Student: The target is Addiction module toxin, RelE/StbE family.

Target sequence: MSYYNVEMTEKAKKQLLKMDSRTQIFILNYLKNTIEKLENPRSQGKLLRGKYKGSWRYRVGNYRLLATINDKKVLIYVFEIGHRREVYR

Starting nanobody: EVQLVESGGGLVQPGGSLRLSCAASGFTFDDYVMSWVRQAPGKGLEWVATITNIWRITDYVDSVKGRFTISRDNAKKSLYLQMNSLRAEDTAVYYCARIALGDNTPDYRGQGTLVTVSS

In silico complex, binder last:
Amino acid sequence: MSYYNVEMTEKAKKQLLKMDSRTQIFILNYLKNTIEKLENPRSQGKLLRGKYKGSWRYRVGNYRLLATINDKKVLIYVFEIGHRREVYR
Amino acid sequence: EVQLVESGGGLVQPGGSLRLSCAASGFTFDDYVMSWVRQAPGKGLEWVATITNIWRITDYVDSVKGRFTISRDNAKKSLYLQMNSLRAEDTAVYYCARIALGDNTPDYRGQGTLVTVSS
């Protein structure tokens, strides 16, 4: 039933792996079971402005996931994961 | 009871390869992030590599990047470490480790398997 596949950059993978394992599993389950199941990848999250203009932001708990959405490749590409207070404007 | 049993260690010349295996039992292997850690003679434990349970996301200590590959087979409840281009500084006892839920530290590790890299 998933429409868009999720992939992660090497940077985002490293950011994830610095978190405790419960948080890692929490974020990965969100990506697999919520984001990959969206019929419309933009039905959650918000369009970013400023430094990452044109990119998309998803939020899960206290974490933000920054992504690009490529409609041609049917792909959501997460390039940064961080705590909500470390967000770029 | 949680058991982790490592195998595949041995004596190998510099530049050689070994493949380590870890058989897991007594817990739901699929639910855990897993790591390899090692202890060189007279040294403390050093983290080597980690692999997540979902999507098998990996990371490595800088000294082994490009040479070592961590993998897992959840159906076989097994963790692996492919070690290529081995160096003398890779000499250590290698441990399969389960990462505790709630932090990034091992809560269980096996007995270890010795890797000796020597001419």
């Amino acid at each position: 039933m998933s429409y868009y596949n999720v992939e992660m950059t090497e940077k985002a993978k490293k950011q994830l792996l610095k978190m405790d394992s419960r948080t890692q599993i929490f974020i990965l389950n969100y990506l697999k079971n919520t984001i990959e199941k969206l019929e419309n990848p933009r039905s959650q999250g918000k369009l970013l402005r400023g430094k990452y203009k044109g990119s998309w932001r998803y939020r899960v708990g206290n974490y933000r996931l920054l992504a690009t959405i490529n409609d041609k490749k049917v792909l959501i590409y997460v390039f940064e994961i961080g705590h909500r207070r470390e967000v770029y404007r | 009871e949680v058991q982790l049993v490592e195998s595949g260690g041995g004596l190998v010349q510099p530049g050689g390869s070994l493949r380590l295996s870890c058989a897991a039992s007594g817990f739901t292997f699929d639910d855990y992030v897993m790591s390899w850690v090692r202890q060189a003679p007279g040294k403390g434990l050093e983290w080597v590599a980690t692999i997540t349970n979902i999507w098998r996301i990996t990371d490595y200590v800088d000294s082994v990047k490009g040479r070592f590959t961590i993998s897992r087979d959840n159906a076989k409840k097994s963790l692996y470490l492919q070690m290529n281009s081995l160096r003398a500084e890779d000499t250590a006892v290698y441990y399969c480790a389960r990462i505790a839920l709630g932090d990034n530290t091992p809560d269980y590790r096996g007995q270890g398997t010795l890797v000796t890299v020597s001419s």

Tutor: All structures and binding outcomes here are computational predictions, not measurements.

Student: Numbering sequentially along each chain, the first candidate is Leu101Gln, in the binder's CDR3. The leucine grazes the target's Ser21, Arg22 and Ile25. How does it fare?

Tutor: It ranks worse, with no reliable pose, so the starting design remains the baseline. A polar amide may suit the neighbourhood of the target's hydrophobic Ile25 less well than leucine does.

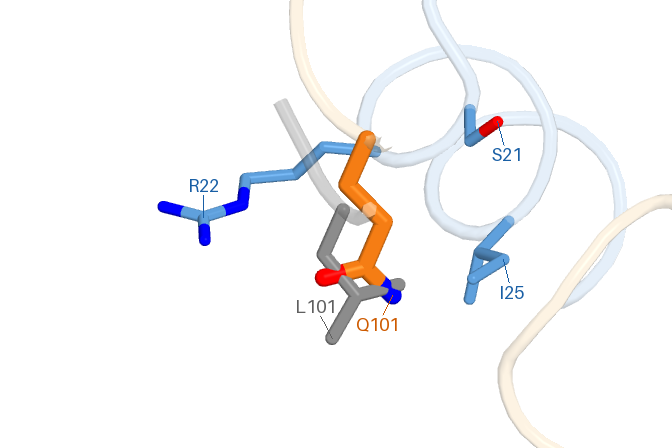
Leu101Gln, with the old side chain in gray, the new one in orange, and target residues Ser21, Arg22 and Ile25 in blue. Throughout, dashed lines are the polar contacts of just the one model drawn; the text counts only contacts that most of the models share.

Student: What about Val33Ser in CDR1, where valine rests against the target's Ser21?

Tutor: That comes out behind in the prediction, and the binder's placement is uncertain. Serine is smaller and more polar, so it may remove packing that this baseline relies on.

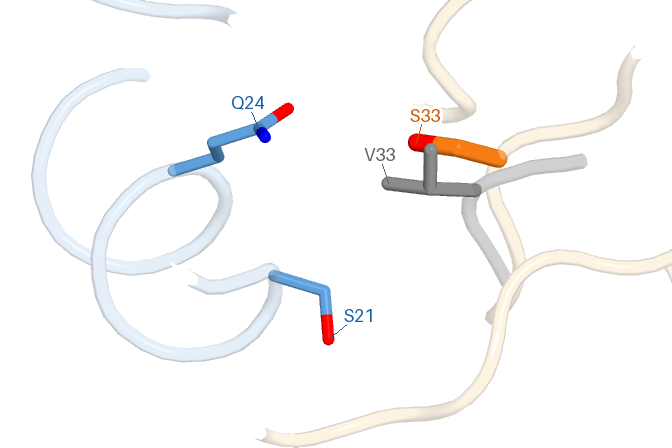
Val33Ser beside target residues Ser21 and Gln24.

Student: In CDR2, Asp59 lies against the target's Leu17. What does Asp59Asn do?

Tutor: Predicted affinity is lower, and no dependable complex emerges. Asparagine keeps roughly the same shape but drops the negative charge, which suggests the charge is useful, perhaps because the target's Lys14 is nearby.

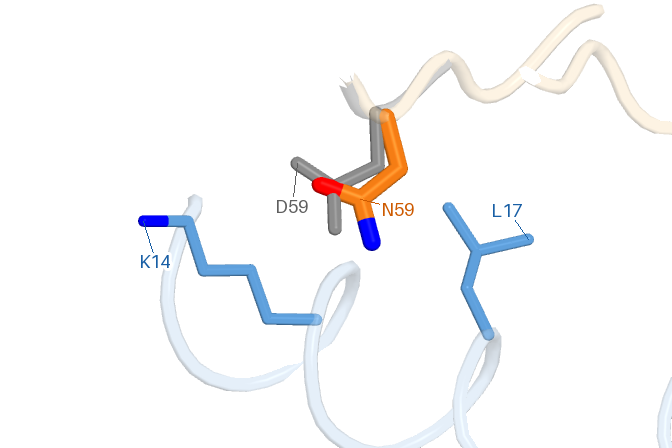
Asp59Asn overlaid on the baseline pose, with target residues Lys14 and Leu17.

Student: And Ile57Pro? That CDR2 isoleucine contacts the target's Lys13, Leu17 and Leu28.

Tutor: The swap is predicted to impair binding, and leaves the pose unresolved. Proline probably cannot reach across the two leucines as isoleucine does, and it may also distort the binder's backbone here.

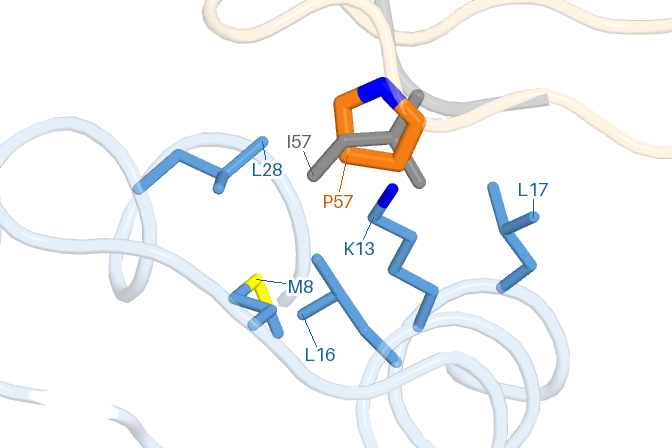
Ile57Pro among target residues Met8, Lys13, Leu16, Leu17 and Leu28.

Student: Ala100 in CDR3 hydrogen-bonds through its backbone to the target's Ser21. How does Ala100Pro compare?

Tutor: It ranks worse, without a trustworthy pose. Proline has no backbone NH and restricts how the chain can turn, and either feature could disturb that bond.

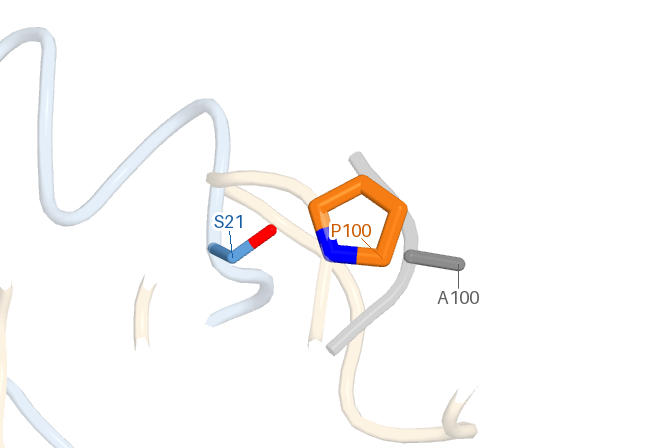
Ala100Pro superimposed on the baseline pose, next to target residue Ser21.

Student: Its neighbour Ile99 only brushes the target's Ser21. What happens with Ile99Thr?

Tutor: It falls behind in the prediction, with no clear binding arrangement. So faint a contact hardly explains that. Possibly a hydrophobic side chain here supports the binder's own loop.

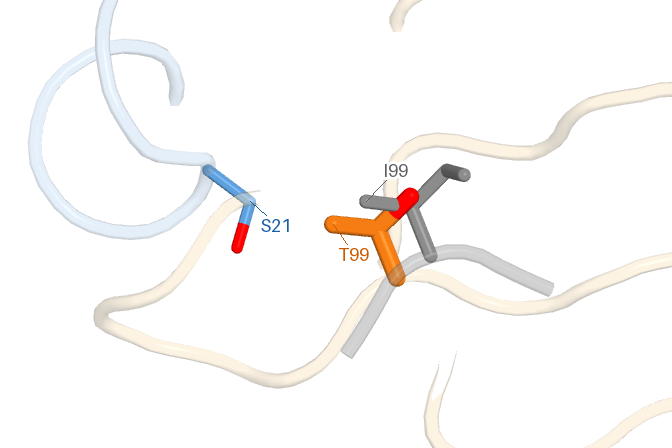
Ile99Thr near target residue Ser21.

Student: Asp103, also in CDR3, lightly touches the target's Asp20 and Ser21. What about Asp103Gly?

Tutor: This candidate ranks better and becomes the baseline. Gly103 forms a backbone-to-backbone hydrogen bond with the target's Ser21, and the binder's Leu101 gains one with the target's Arg22, although the binder's Asn104 loses its bond to the target's Gln24. Glycine probably lets the two backbones approach more closely. Removing a negative charge near Asp20 may also help.

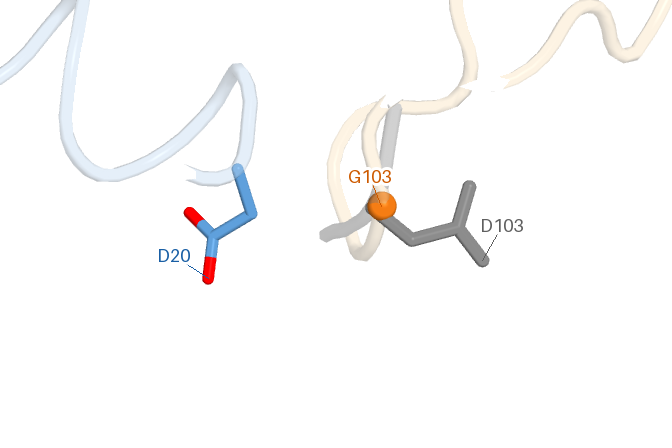
Asp103Gly beside target residue Asp20.

Student: With that glycine bonded to the backbone of the target's Ser21, what does Gly103Arg do?

Tutor: Predicted affinity is far lower, and the binder has no convincing placement. Since both acidic aspartate and basic arginine trail glycine, the likely need is for space or backbone freedom more than a particular charge.

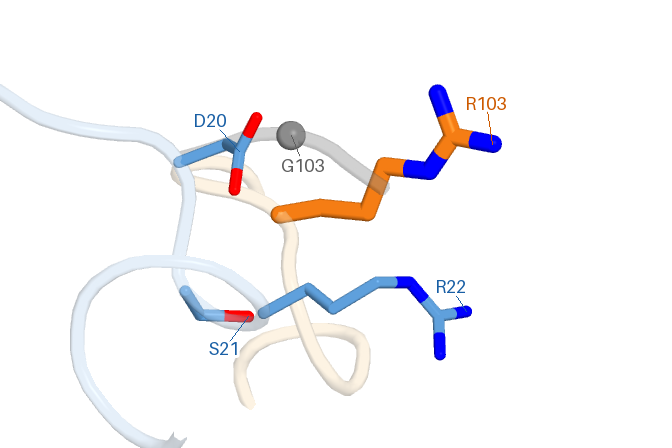
Gly103Arg overlaid on the baseline pose, with target residues Asp20, Ser21 and Arg22.

Student: In CDR2, Asn53 just reaches the target's Ile25. How does Asn53Gln fare?

Tutor: It ranks far worse and yields no reliable pose. The amide is the same, only one methylene farther out, so this position may have little tolerance for extra length.

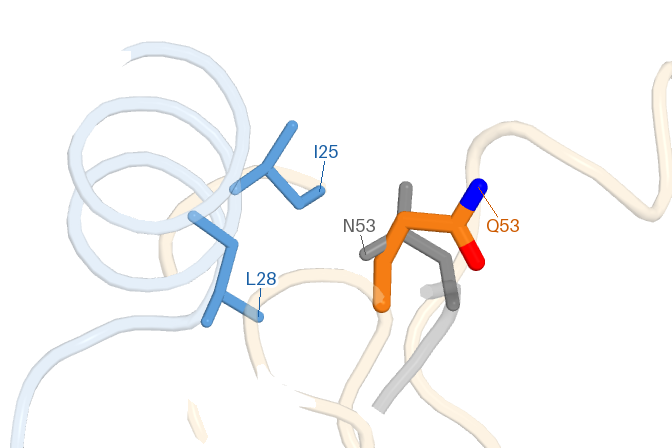
Asn53Gln placed on the baseline pose, with target residues Ile25 and Leu28.

Student: What of Gly102Arg? This CDR3 glycine makes only marginal contact with the target's Asp20.

Tutor: It ranks about the same, so the baseline keeps glycine. The arginine merely skims the target's Asp20 and Arg22. Unlike position 103, this one seems to have room for a long side chain, perhaps because it points toward solvent.

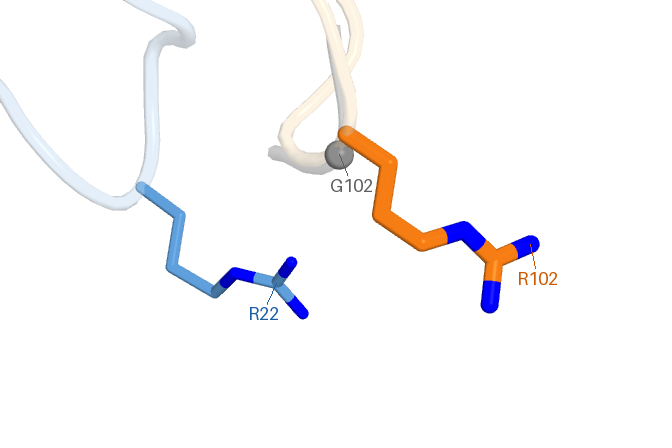
Gly102Arg near target residue Arg22.

Student: Thr52 in CDR2 sits against the target's Leu28. What follows from Thr52Asn?

Tutor: It comes out far behind in the prediction, with the pose uncertain. Threonine offers a methyl group on a compact, branched side chain, which plausibly fits against leucine better than a polar amide does.

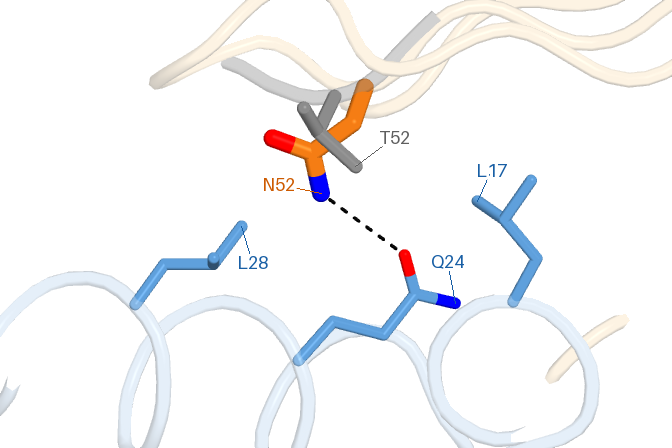
Thr52Asn with target residues Leu17, Gln24 and Leu28.

Student: Back at Asn53, with its slight contact to the target's Ile25, what does Asn53Pro do?

Tutor: It is predicted to improve binding, and joins Asp103Gly in the baseline. Pro53 now nestles against the target's Ile25, and so does the binder's Val33. The small nonpolar ring probably suits this hydrophobic helix surface, and may also hold CDR2 in a useful shape.

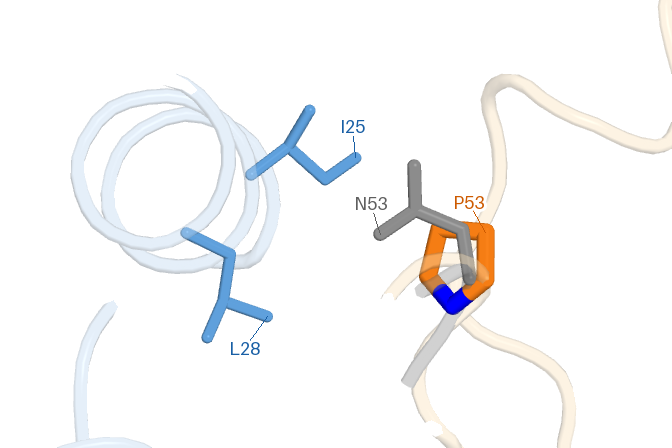
Asn53Pro beside target residues Ile25 and Leu28.

Student: And Pro53Phe, replacing the ring that rests on the target's Ile25?

Tutor: That ranks far worse, and no credible complex is modelled. Phenylalanine is hydrophobic too, but it may be too bulky, and it gives up proline's backbone constraint.

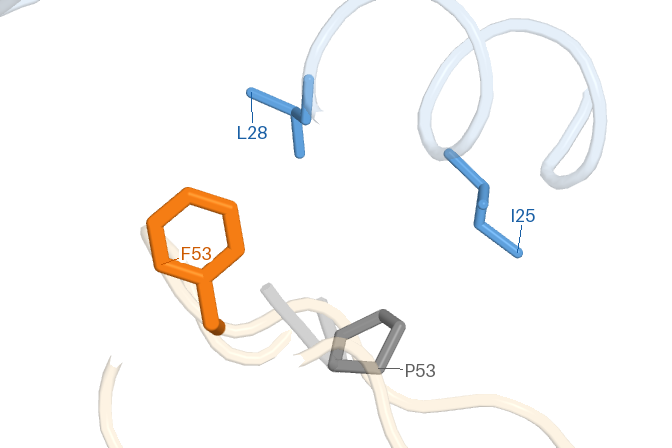
Pro53Phe with target residues Ile25 and Leu28.

Student: How about Pro53Ile, at that same contact with the target's Ile25?

Tutor: Predicted affinity is much lower. Isoleucine packs against both Ile25 and Leu28 of the target, so the contacts don't explain the drop. Taken together, the swaps here suggest that proline's compact shape or rigidity counts for more than hydrophobicity alone.

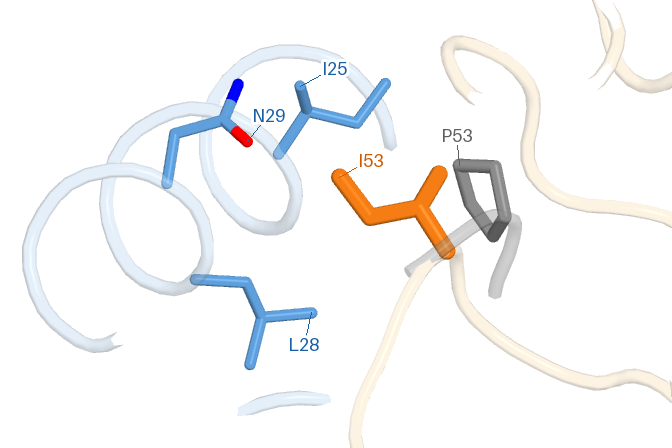
Pro53Ile with target residues Ile25, Leu28 and Asn29.

Student: Trp55 in CDR2 lies against the target's Val6, Met8, Leu31, Lys32 and Glu36. What happens with Trp55Tyr?

Tutor: It comes out far ahead in the prediction and is carried into the baseline. Tyrosine packs against the target's Val6, Leu28, Leu31, Lys32 and Glu36, and hydrogen-bonds to Glu36 and the backbone of Leu31 and Lys32. The binder's Ile54 also gains packing against that lysine. The likely advantage is a smaller aromatic ring that still covers the hydrophobic surface while bringing a hydroxyl to polar partners.

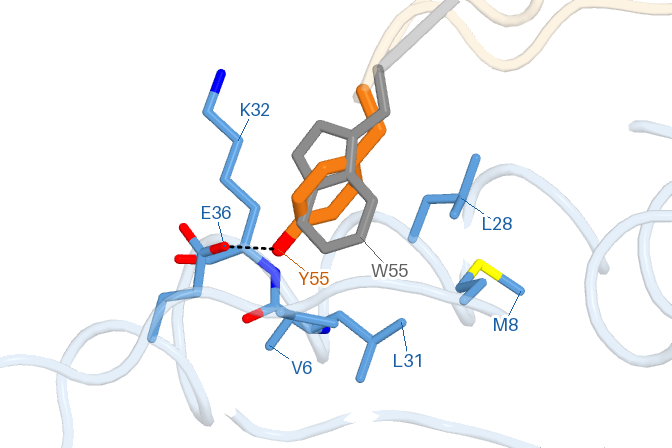
Trp55Tyr among target residues Val6, Met8, Leu28, Leu31, Lys32 and Glu36.

Student: How does Val33Ser fare on this baseline, where the valine contacts the target's Ile25?

Tutor: Predicted affinity is about unchanged, and valine stays. Serine only grazes the target's Ser21, Gln24 and Ile25. Elsewhere, the binder's Asp59 gains contact with the target's Leu17, and its Asn104 gains hydrogen bonds to the target's Gln24 and Met19 backbone. The same swap ranks worse on the starting design, so these contacts, or the swaps adopted since, may cushion the lost packing.

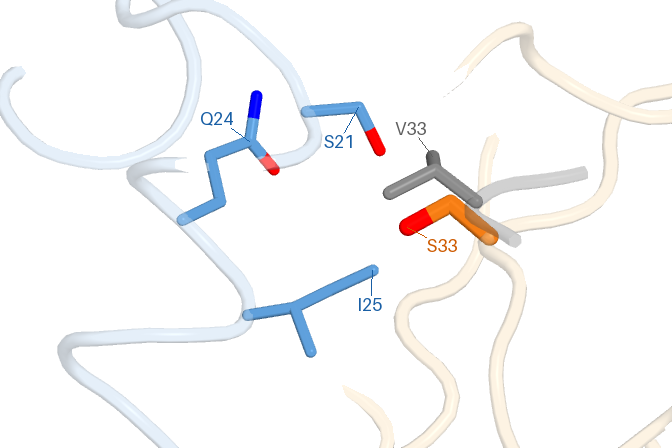
Val33Ser beside target residues Ser21, Gln24 and Ile25.

Student: The binder's Ile99 still only brushes the target's Ser21. What about Ile99Tyr?

Tutor: It is predicted to impair binding. Tyrosine makes the same faint contact, while the binder's Asn104 loses its hydrogen bond to the backbone of the target's Leu17. The larger ring may be nudging CDR3 out of position.

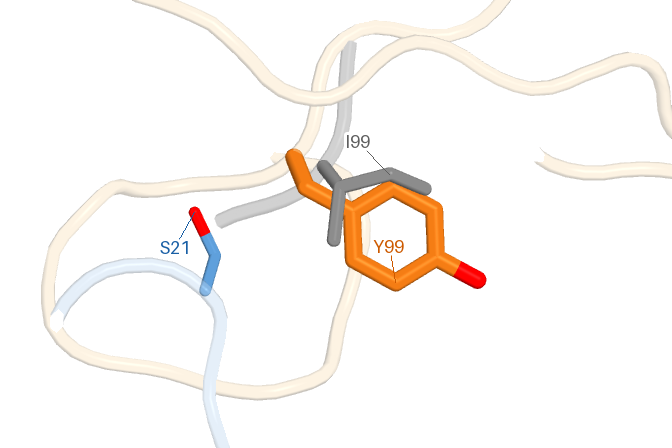
Ile99Tyr near target residue Ser21.

Student: And Ile99Val, starting from the same light touch on the target's Ser21?

Tutor: It comes out roughly level, so isoleucine is retained. The contact remains slight. With threonine and tyrosine each behind their baselines, this position appears to prefer a branched aliphatic side chain, perhaps for the loop's internal packing.

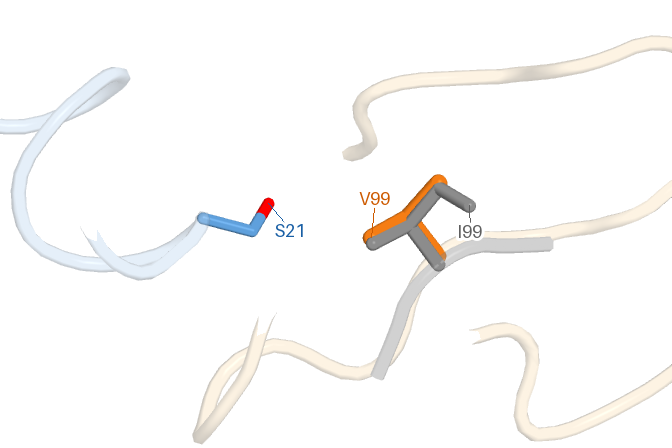
Ile99Val next to target residue Ser21.

Student: Asn104 in CDR3 hydrogen-bonds to the backbone of the target's Leu17. What does Asn104Asp do?

Tutor: It ranks worse, and the aspartate holds no consistent contact with the target. Asparagine's amide can donate a hydrogen bond to a backbone carbonyl, whereas a charged carboxylate cannot, which probably accounts for the loss.

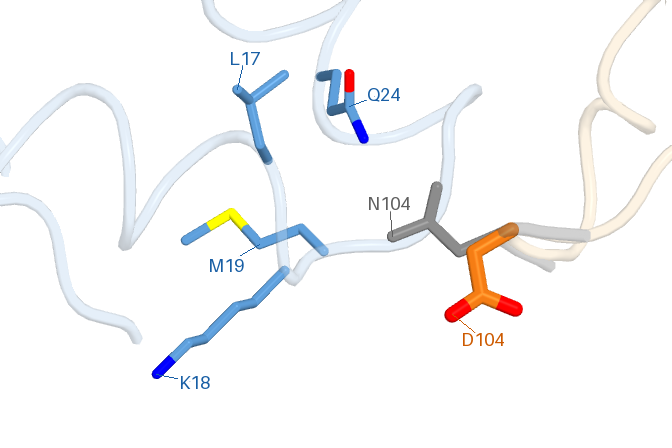
Asn104Asp with target residues Leu17, Lys18, Met19 and Gln24.

Student: Which design is best overall?

Tutor: Asn53Pro + Trp55Tyr + Asp103Gly, which ranks far better than the start and has a confidently predicted interface.

Its sequence: EVQLVESGGGLVQPGGSLRLSCAASGFTFDDYVMSWVRQAPGKGLEWVATITPIYRITDYVDSVKGRFTISRDNAKKSLYLQMNSLRAEDTAVYYCARIALGGNTPDYRGQGTLVTVSS

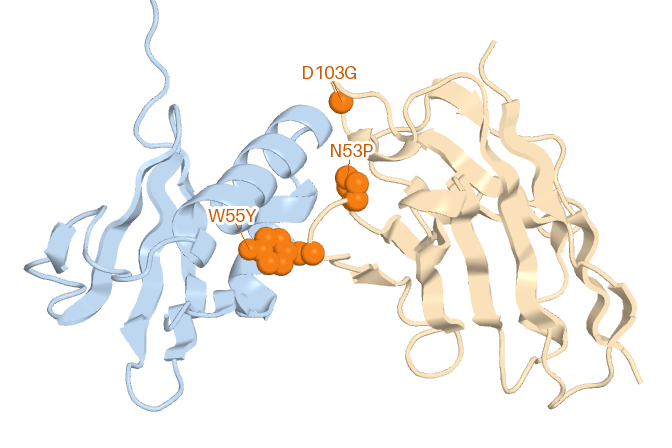
The whole final complex, with the target in pale blue, the binder in pale orange, and side chains that differ from the start as orange spheres.

Student: So what does this target want from a binder?

Tutor: The predictions favor a closely fitted CDR2 over the target's helical surface around Ile25, Leu28 and Lys32. On the binder, that means threonine at 52, compact proline at 53 and, above all, tyrosine at 55, combining aromatic packing with hydrogen bonds. The binder's Ile54 and Ile57 extend the packing, with help from Val33, whose importance depends on the rest of the design. A negative charge is favored at 59, where the final model has a salt bridge to the target's Lys14, a residue that also lies near the like-charged Lys65 of the binder's framework.

In CDR3, the predictions favor hydrogen bonding to the target's backbone. The binder's Leu101 pairs with the target's Arg22, its minimal Gly103 with Ser21, and its Asn104 amide with Leu17. Binder position 100 does better with alanine than proline, 99 accepts isoleucine or valine, and 102 tolerates arginine without benefit.

They argue against glutamine, phenylalanine or isoleucine at binder position 53, aspartate or arginine at 103, and proline at 57. They also disfavor more polar replacements at 52, 99 and 101, neutralizing 59, and removing the hydrogen-bond donor at 104.